# Fitting a minibinder to an Abi-like protein from Rothia

The surface this minibinder covers on its target, an Abi-like protein from Rothia, is mostly helical, with loops at its margins and charged side chains scattered among nonpolar ones. The 68-residue binder meets it mainly through its third helix. Every structure and outcome here is computed, not measured.

Target sequence: MGNKKVSVEELEVWFSEPRLHRYRMYRNPEHVYHWNAHITKELLVDIGHLEILLRNAVDRALRQDDRYGTYWFQNTALPLSYQAQKSVVKAVERATRRGTRPLDAGRVIAELPFDFWRYLFSKYYQATVWPKFASCLSTKVSRVEFERHLNFVYINRNRFSHHEPIVKGSYEEDLAYVQSLLTSIYF

Starting binder: SKMAEAFEKMVEAIEKSKDLEEGAEAIMKIGKEFLKEVGDPEAAIALVVNGRLTNYAFQLKKFKKEIQ

Structure prediction before any mutation:
């Protein structure tokens, strides 16, 4: 199996009944299946890039504020929720390899899960994080709308990869929501 | 802005493209030109990702019409 070349017929056996059944209403089910798989894979890569861009934008906005500084995630001037504090403790432990290397803000930022960053746009932070972040945007965007779009992307990314063929739904609007997040940050 | 101008070029190229791959090639070409002109890698990545998402939305709509 490892180094063996797979013939077209063997590939069809591997993919035939369960995976192609969803596409049987189309004239060429195999073509639609492969097109859907391809675009879904590329979309997930770009959602990953979106997450990194958003993280860096938030970190930049907070770091540049004299009240918070480079280590804003440890600064009590920005009161983090209990869950956020726990995430920071874990990220610091990973970033310092449990104290065997120096603390570096960039390493901590990279260790924080996307759920940490997403939650910074919640109502809990509407008087602290949001005003600073929003002052850096090129356009005026409400916190509620920004959070809605971000949550849509986060909650639905597994849908794109595992459960719902993108060709069957109204995913044009989904893609527009992801694009609106990028527009809010960079355009 | 230079980013808005580059993105408009991407949209025009996507709309004229015959398929997903041709759209993707145009996006990368314009993104590389933007990077050379502006010198900001993070901005260039944001531009390219925005272009790629636009391409997916456009080509998905087009593909749905084709596969009936």
């Amino acid at each position: 199996m490892g180094n063996k070349k797979v013939s077209v017929e063997e590939l069809e056996v591997w993919f035939s009944e369960p995976r192609l059944h969803r596409y049987r209403m189309y004239r060429n089910p195999e073509h639609v299946y492969h097109w859907n798989a391809h675009i879904t894979k590329e979309l997930l890569v770009d959602i990953g890039h979106l997450e990194i861009l958003l993280r860096n934008a938030v970190d930049r906005a907070l770091r540049q504020d004299d009240r918070y500084g480079t280590y804003w995630f440890q600064n009590t001037a920005l009161p983090l929720s209990y869950q956020a504090q726990k995430s920071v403790v874990k990220a610091v432990e990973r970033a310092t390899r449990r104290g065997t290397r120096p603390l570096d803000a960039g390493r901590v930022i990279a260790e924080l899960p996307f759920d940490f960053w997403r939650y910074l746009f919640s109502k809990y932070y509407q008087a602290t994080v949001w005003p600073k972040f929003a002052s850096c945007l090129s356009t005026k965007v409400s916190r509620v709308e920004f959070e809605r779009h971000l949550n849509f992307v986060y909650i639905n990314r597994n849908r794109f990869s595992h459960h719902e063929p993108i060709v069957k739904g109204s995913y044009e609007e989904d893609l527009a929501y992801v694009q609106s997040l990028l527009t809010s940050i960079y355009f | 802005s230079k980013m808005a101008e580059a993105f408009e070029k991407m949209v025009e190229a996507i709309e004229k493209s015959k398929d997903l791959e041709e759209g993707a090639e145009a996006i990368m070409k314009i993104g590389k030109e933007f990077l050379k002109e502006v010198g900001d890698p993070e901005a260039a990545i944001a531009l390219v990702v925005n272009g790629r998402l636009t391409n997916y939305a456009f080509q998905l709509k087009k593909f749905k019409k084709e596969i009936q």

Each variant makes one or two swaps in the working design, meaning the best binder so far. Swaps carry forward only when the variant improves on it.

## Along the third helix

Binder A46 rests on target Y186, and binder F63 nestles among target H31, V32, W35 and V167. Does A46G/F63N leave affinity intact? No, predicted affinity drops sharply, and no reliable bound arrangement emerges. Glycine may loosen the helix and asparagine may forfeit aromatic packing, but their effects cannot be separated.

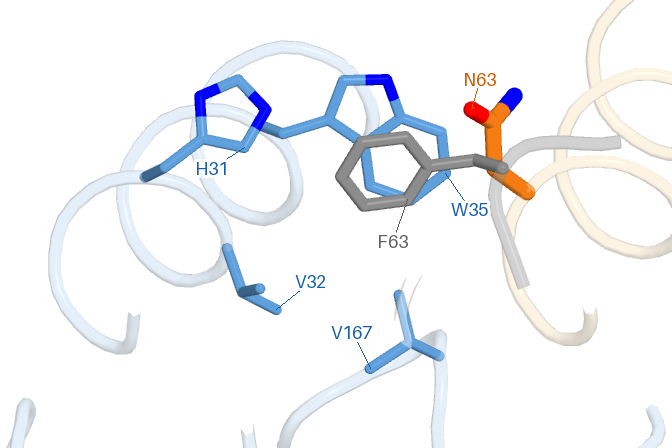
F63N beside target H31, V32, W35 and V167, with the old side chain gray, the new one orange and target residues blue. Dashes in these pictures mark polar contacts in a single prediction; the discussion ignores those that don't recur across predictions.

Binder N50 lies against target Q179 and F187. Is the N50A variant predicted to bind more strongly? Yes, far more strongly, and it becomes the working design. Alanine only grazes target Q179, L182, T183 and F187, while new contacts form elsewhere, including binder F7 with target Q179. Removing a larger polar group may let the surfaces settle together.

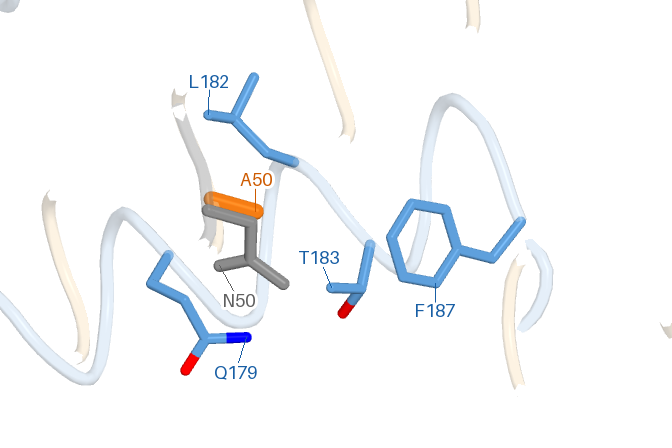
N50A beside target Q179, L182, T183 and F187.

Binder M3 touches target Y186 and F187, while binder K64 forms a salt bridge with target E172 and a hydrogen bond to the G169 backbone. How would the binder fare with M3I/K64Y? Likely worse than the working design. Isoleucine loses target Y186; tyrosine bonds to the backbone of target I166 and G169 but cannot form the salt bridge. Either loss could matter.

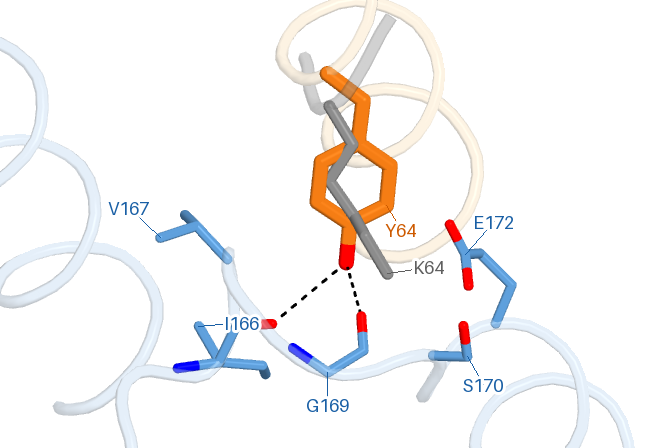
K64Y beside target I166, V167, G169 and E172.

## The middle of the interface

Binder L53 contacts target V178 and Q179. Does L53F leave affinity unchanged? No, predicted affinity increases, and the swap is kept. The ring reaches target L43, D46, I47, L175 and V178, probably filling a largely nonpolar space between helices more completely than leucine.

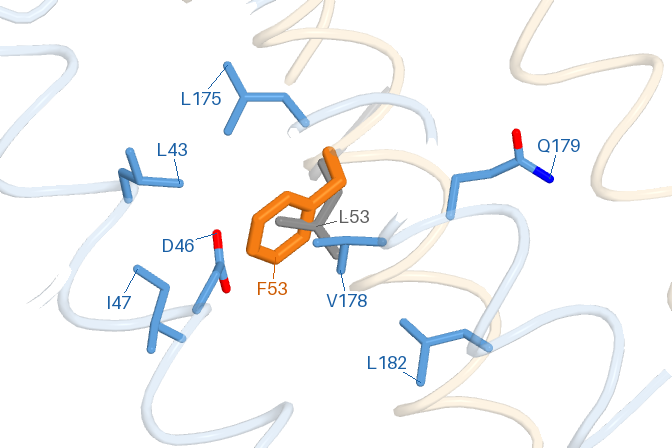
L53F among target L43, D46, I47, L175 and V178.

Binder A46 now sits against target L53 and Y186. Is A46Y predicted to strengthen binding? No, it appears comparable. Tyrosine adds target L182 and I185 and a hydrogen bond to the backbone of target L53. Binder E42, however, loses its bond to target Y186, perhaps offsetting the gain.

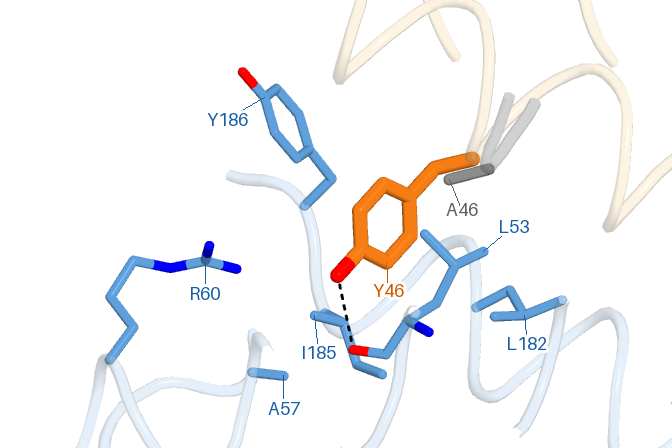
A46Y beside target L53, L182, I185 and Y186.

Binder V49 meets target H49, L53 and L182. How would V49I fare? Likely on par with the working design. Isoleucine touches the same residues, so its extra carbon seems to add little.

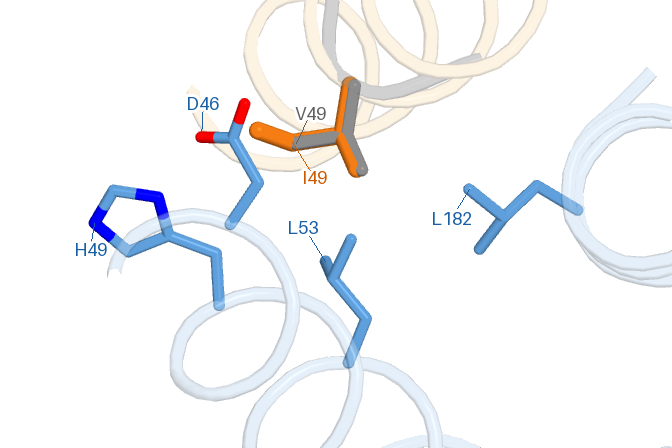
V49I beside target H49, L53 and L182.

Binder F53 spans target L43, I47 and L175, and binder F63 occupies the patch around target V32 and W35. Does F53H/F63I preserve affinity? No, computed affinity falls steeply. Histidine retains only target D46 and V178, and isoleucine only target W35. Both sites may prefer a large nonpolar ring, though neither swap is tested alone.

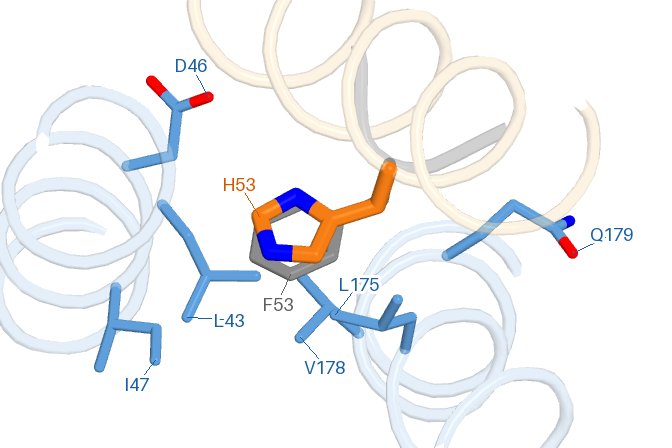
F53H among target L43, D46, I47, L175 and V178.

## The flanks and neighboring helix turns

Binder F7, in the first helix, leans on target Q179 and F187. Is the F7H variant predicted to bind more tightly? No, it looks similar. Histidine keeps both contacts, suggesting that a more polar ring serves here too.

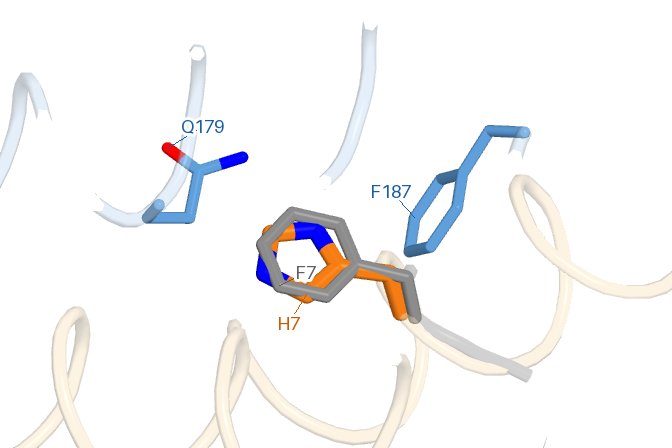
F7H beside target Q179 and F187.

Binder E21, in the second helix, hydrogen-bonds to target H38. Were the binder to carry E21Q, how would it fare? Probably about as well as the working design. Glutamine makes no lasting target contact, so the original bond seems to contribute little.

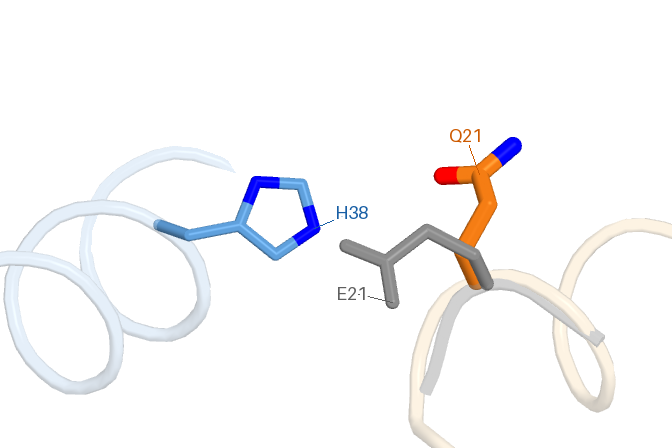
E21Q near target H38.

Binder A46 touches target L53 and Y186, and binder L60 touches target W35, I166, V167 and E172. Does A46S/L60V leave affinity intact? Yes, predicted affinity holds. Serine gives up target L53 and valine gives up target V167, but the remaining packing apparently suffices.

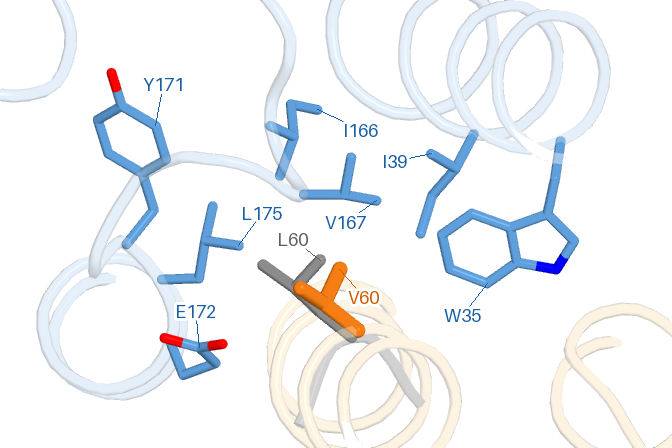
L60V among target W35, I166, V167 and E172.

Binder L47 just brushes target F187. Is L47A expected to tighten binding? No, it appears comparable. Alanine has no consistent target contact, and leucine probably had little to lose.

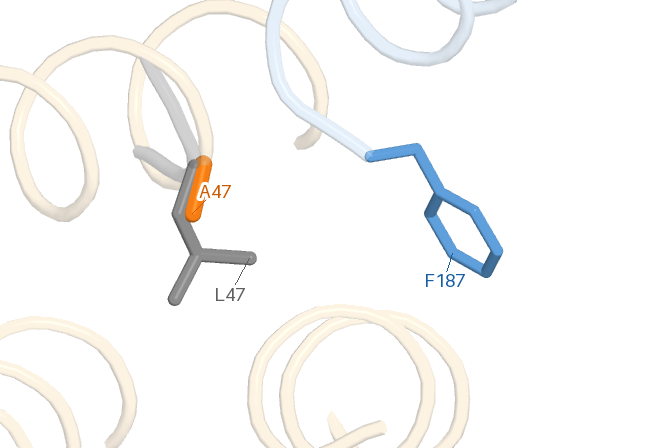
L47A near target F187.

Binder A57 faces target E172, L175 and A176. How would A57W compare with the working design? Likely on par. Tryptophan keeps target E172 and A176. Binder T54 gains a hydrogen bond to target Q179 while binder F53 loses target I47, so the added bulk seems to reshuffle contacts without net benefit.

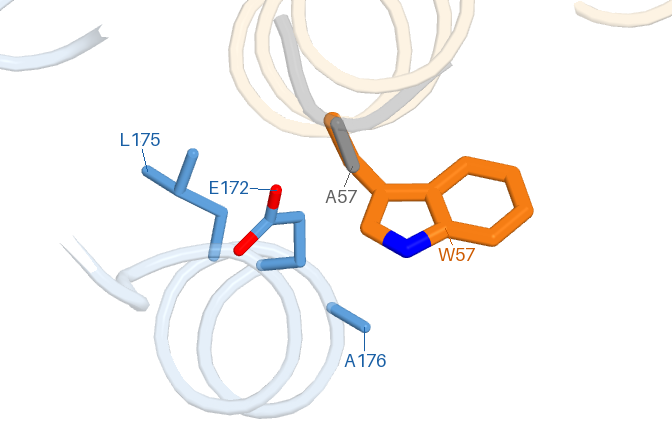
A57W beside target E172, L175 and A176.

## Along the target helix from I39 to L53

Binder A43 has no regular partner on the target, and binder I45 touches target L53. Does A43K/I45L leave affinity where it was? No, predicted affinity rises, and both swaps join the working design. Lysine skims target Y186, and leucine reaches target H49 as well as L53. Farther along, binder L60 gains target Y171 and binder K61 gains target E172. The helix may seat better overall, but neither swap can be credited alone.

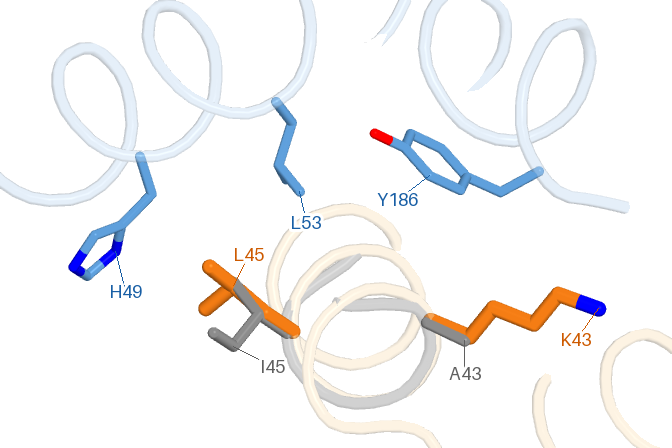
A43K/I45L beside target H49, L53 and Y186.

Binder Y56 lies across target I39, E42, L43 and D46, hydrogen-bonding to target D46 and the backbone of target E42. Is the Y56H variant predicted to bind more strongly? No, it appears comparable. Histidine loses the backbone bond but keeps most of the packing and the bond to target D46, which may be enough.

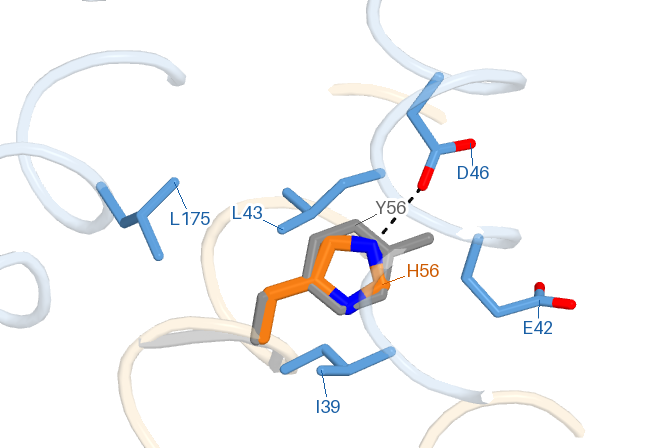
Y56H beside target I39, E42, L43 and D46.

Binder L45 rests on target H49 and L53. How would the binder do with L45F? Likely about the same. Phenylalanine covers the same pair, suggesting that leucine already supplies the useful nonpolar surface.

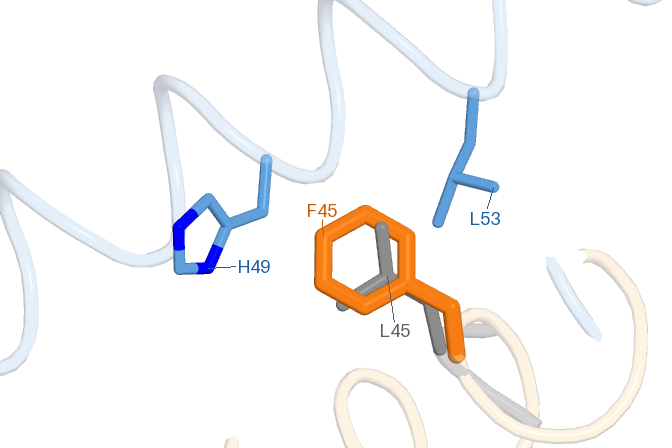
L45F beside target H49 and L53.

Binder A4 lightly contacts target F187, and binder L20 sits on target W35 and I39. Does A4L/L20N maintain affinity? Yes, modelled affinity is intact. The new leucine still only grazes target F187. Asparagine keeps target I39 and exchanges target W35 for a hydrogen bond to target E42, possibly an even trade.

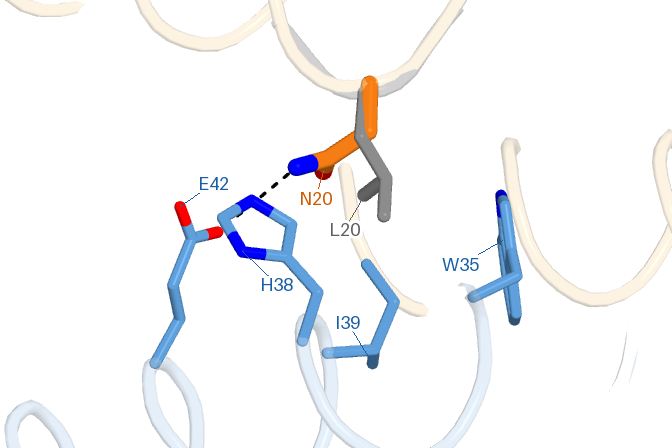
L20N beside target W35, I39 and E42.

Binder R52 forms salt bridges with target E42 and D46. Is R52K predicted to improve binding? No, it looks equivalent. Lysine keeps both bridges, so either positive side chain seems to suit this acidic pair.

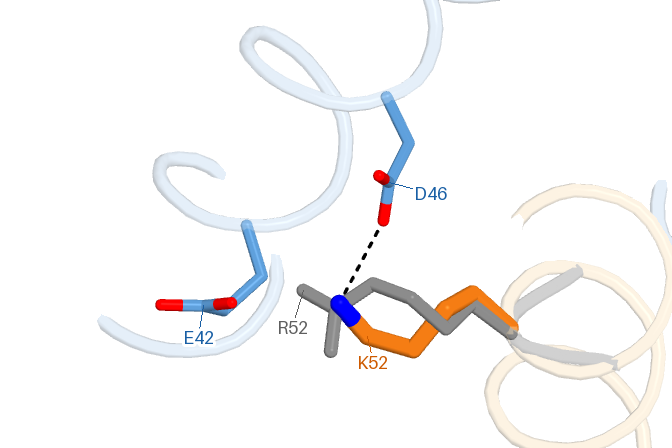
R52K beside target E42 and D46.

Binder Y56 still hydrogen-bonds to target D46 and the backbone of target E42. Were the binder to carry Y56F, how would it fare? Likely worse than the working design. Phenylalanine packs against the same residues but, lacking the hydroxyl, makes neither bond. Since histidine is tolerated, the bond to target D46 looks like the important one.

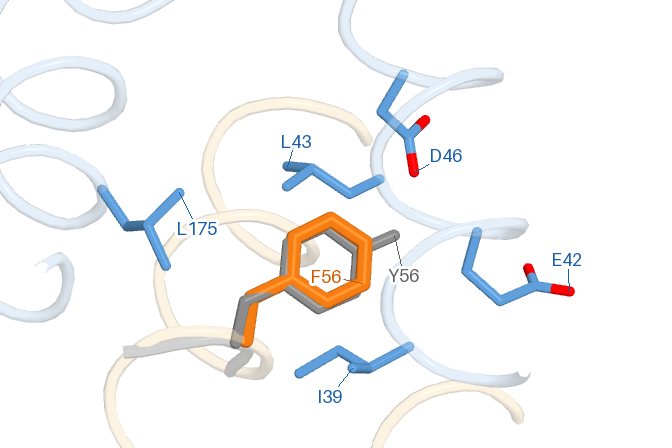
Y56F beside target I39, E42, L43 and D46.

## The whole interface

The best design carries A43K/I45L/N50A/L53F. It is predicted to bind far better than the starting binder, with a confidently modelled interface.

Final binder: SKMAEAFEKMVEAIEKSKDLEEGAEAIMKIGKEFLKEVGDPEKALALVVAGRFTNYAFQLKKFKKEIQ

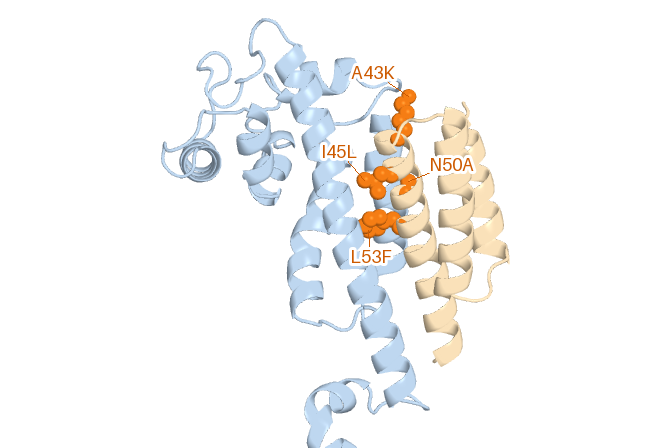
The final complex, with the target pale blue, the binder pale orange and side chains that differ from the start as orange spheres.

The predictions favor a third helix with a small residue at binder position 50 and phenylalanine at 53, reaching toward target L43, I47 and L175. At binder position 56 they favor a ring that can hydrogen-bond to target D46. Binder K43 and L45 help as a pair, and either arginine or lysine at 52 complements target E42 and D46.

Binder F63, against target W35, and binder K64, paired with target E172, look worth keeping, although that evidence comes only from double swaps. Flanking binder positions 7, 21 and 47 tolerate the changes tried, and extra bulk at 46, 49 or 57 brings no predicted gain. The things to avoid in the binder are asparagine at 50, a ring with no polar group at 56, and giving up the phenylalanines at 53 and 63 together.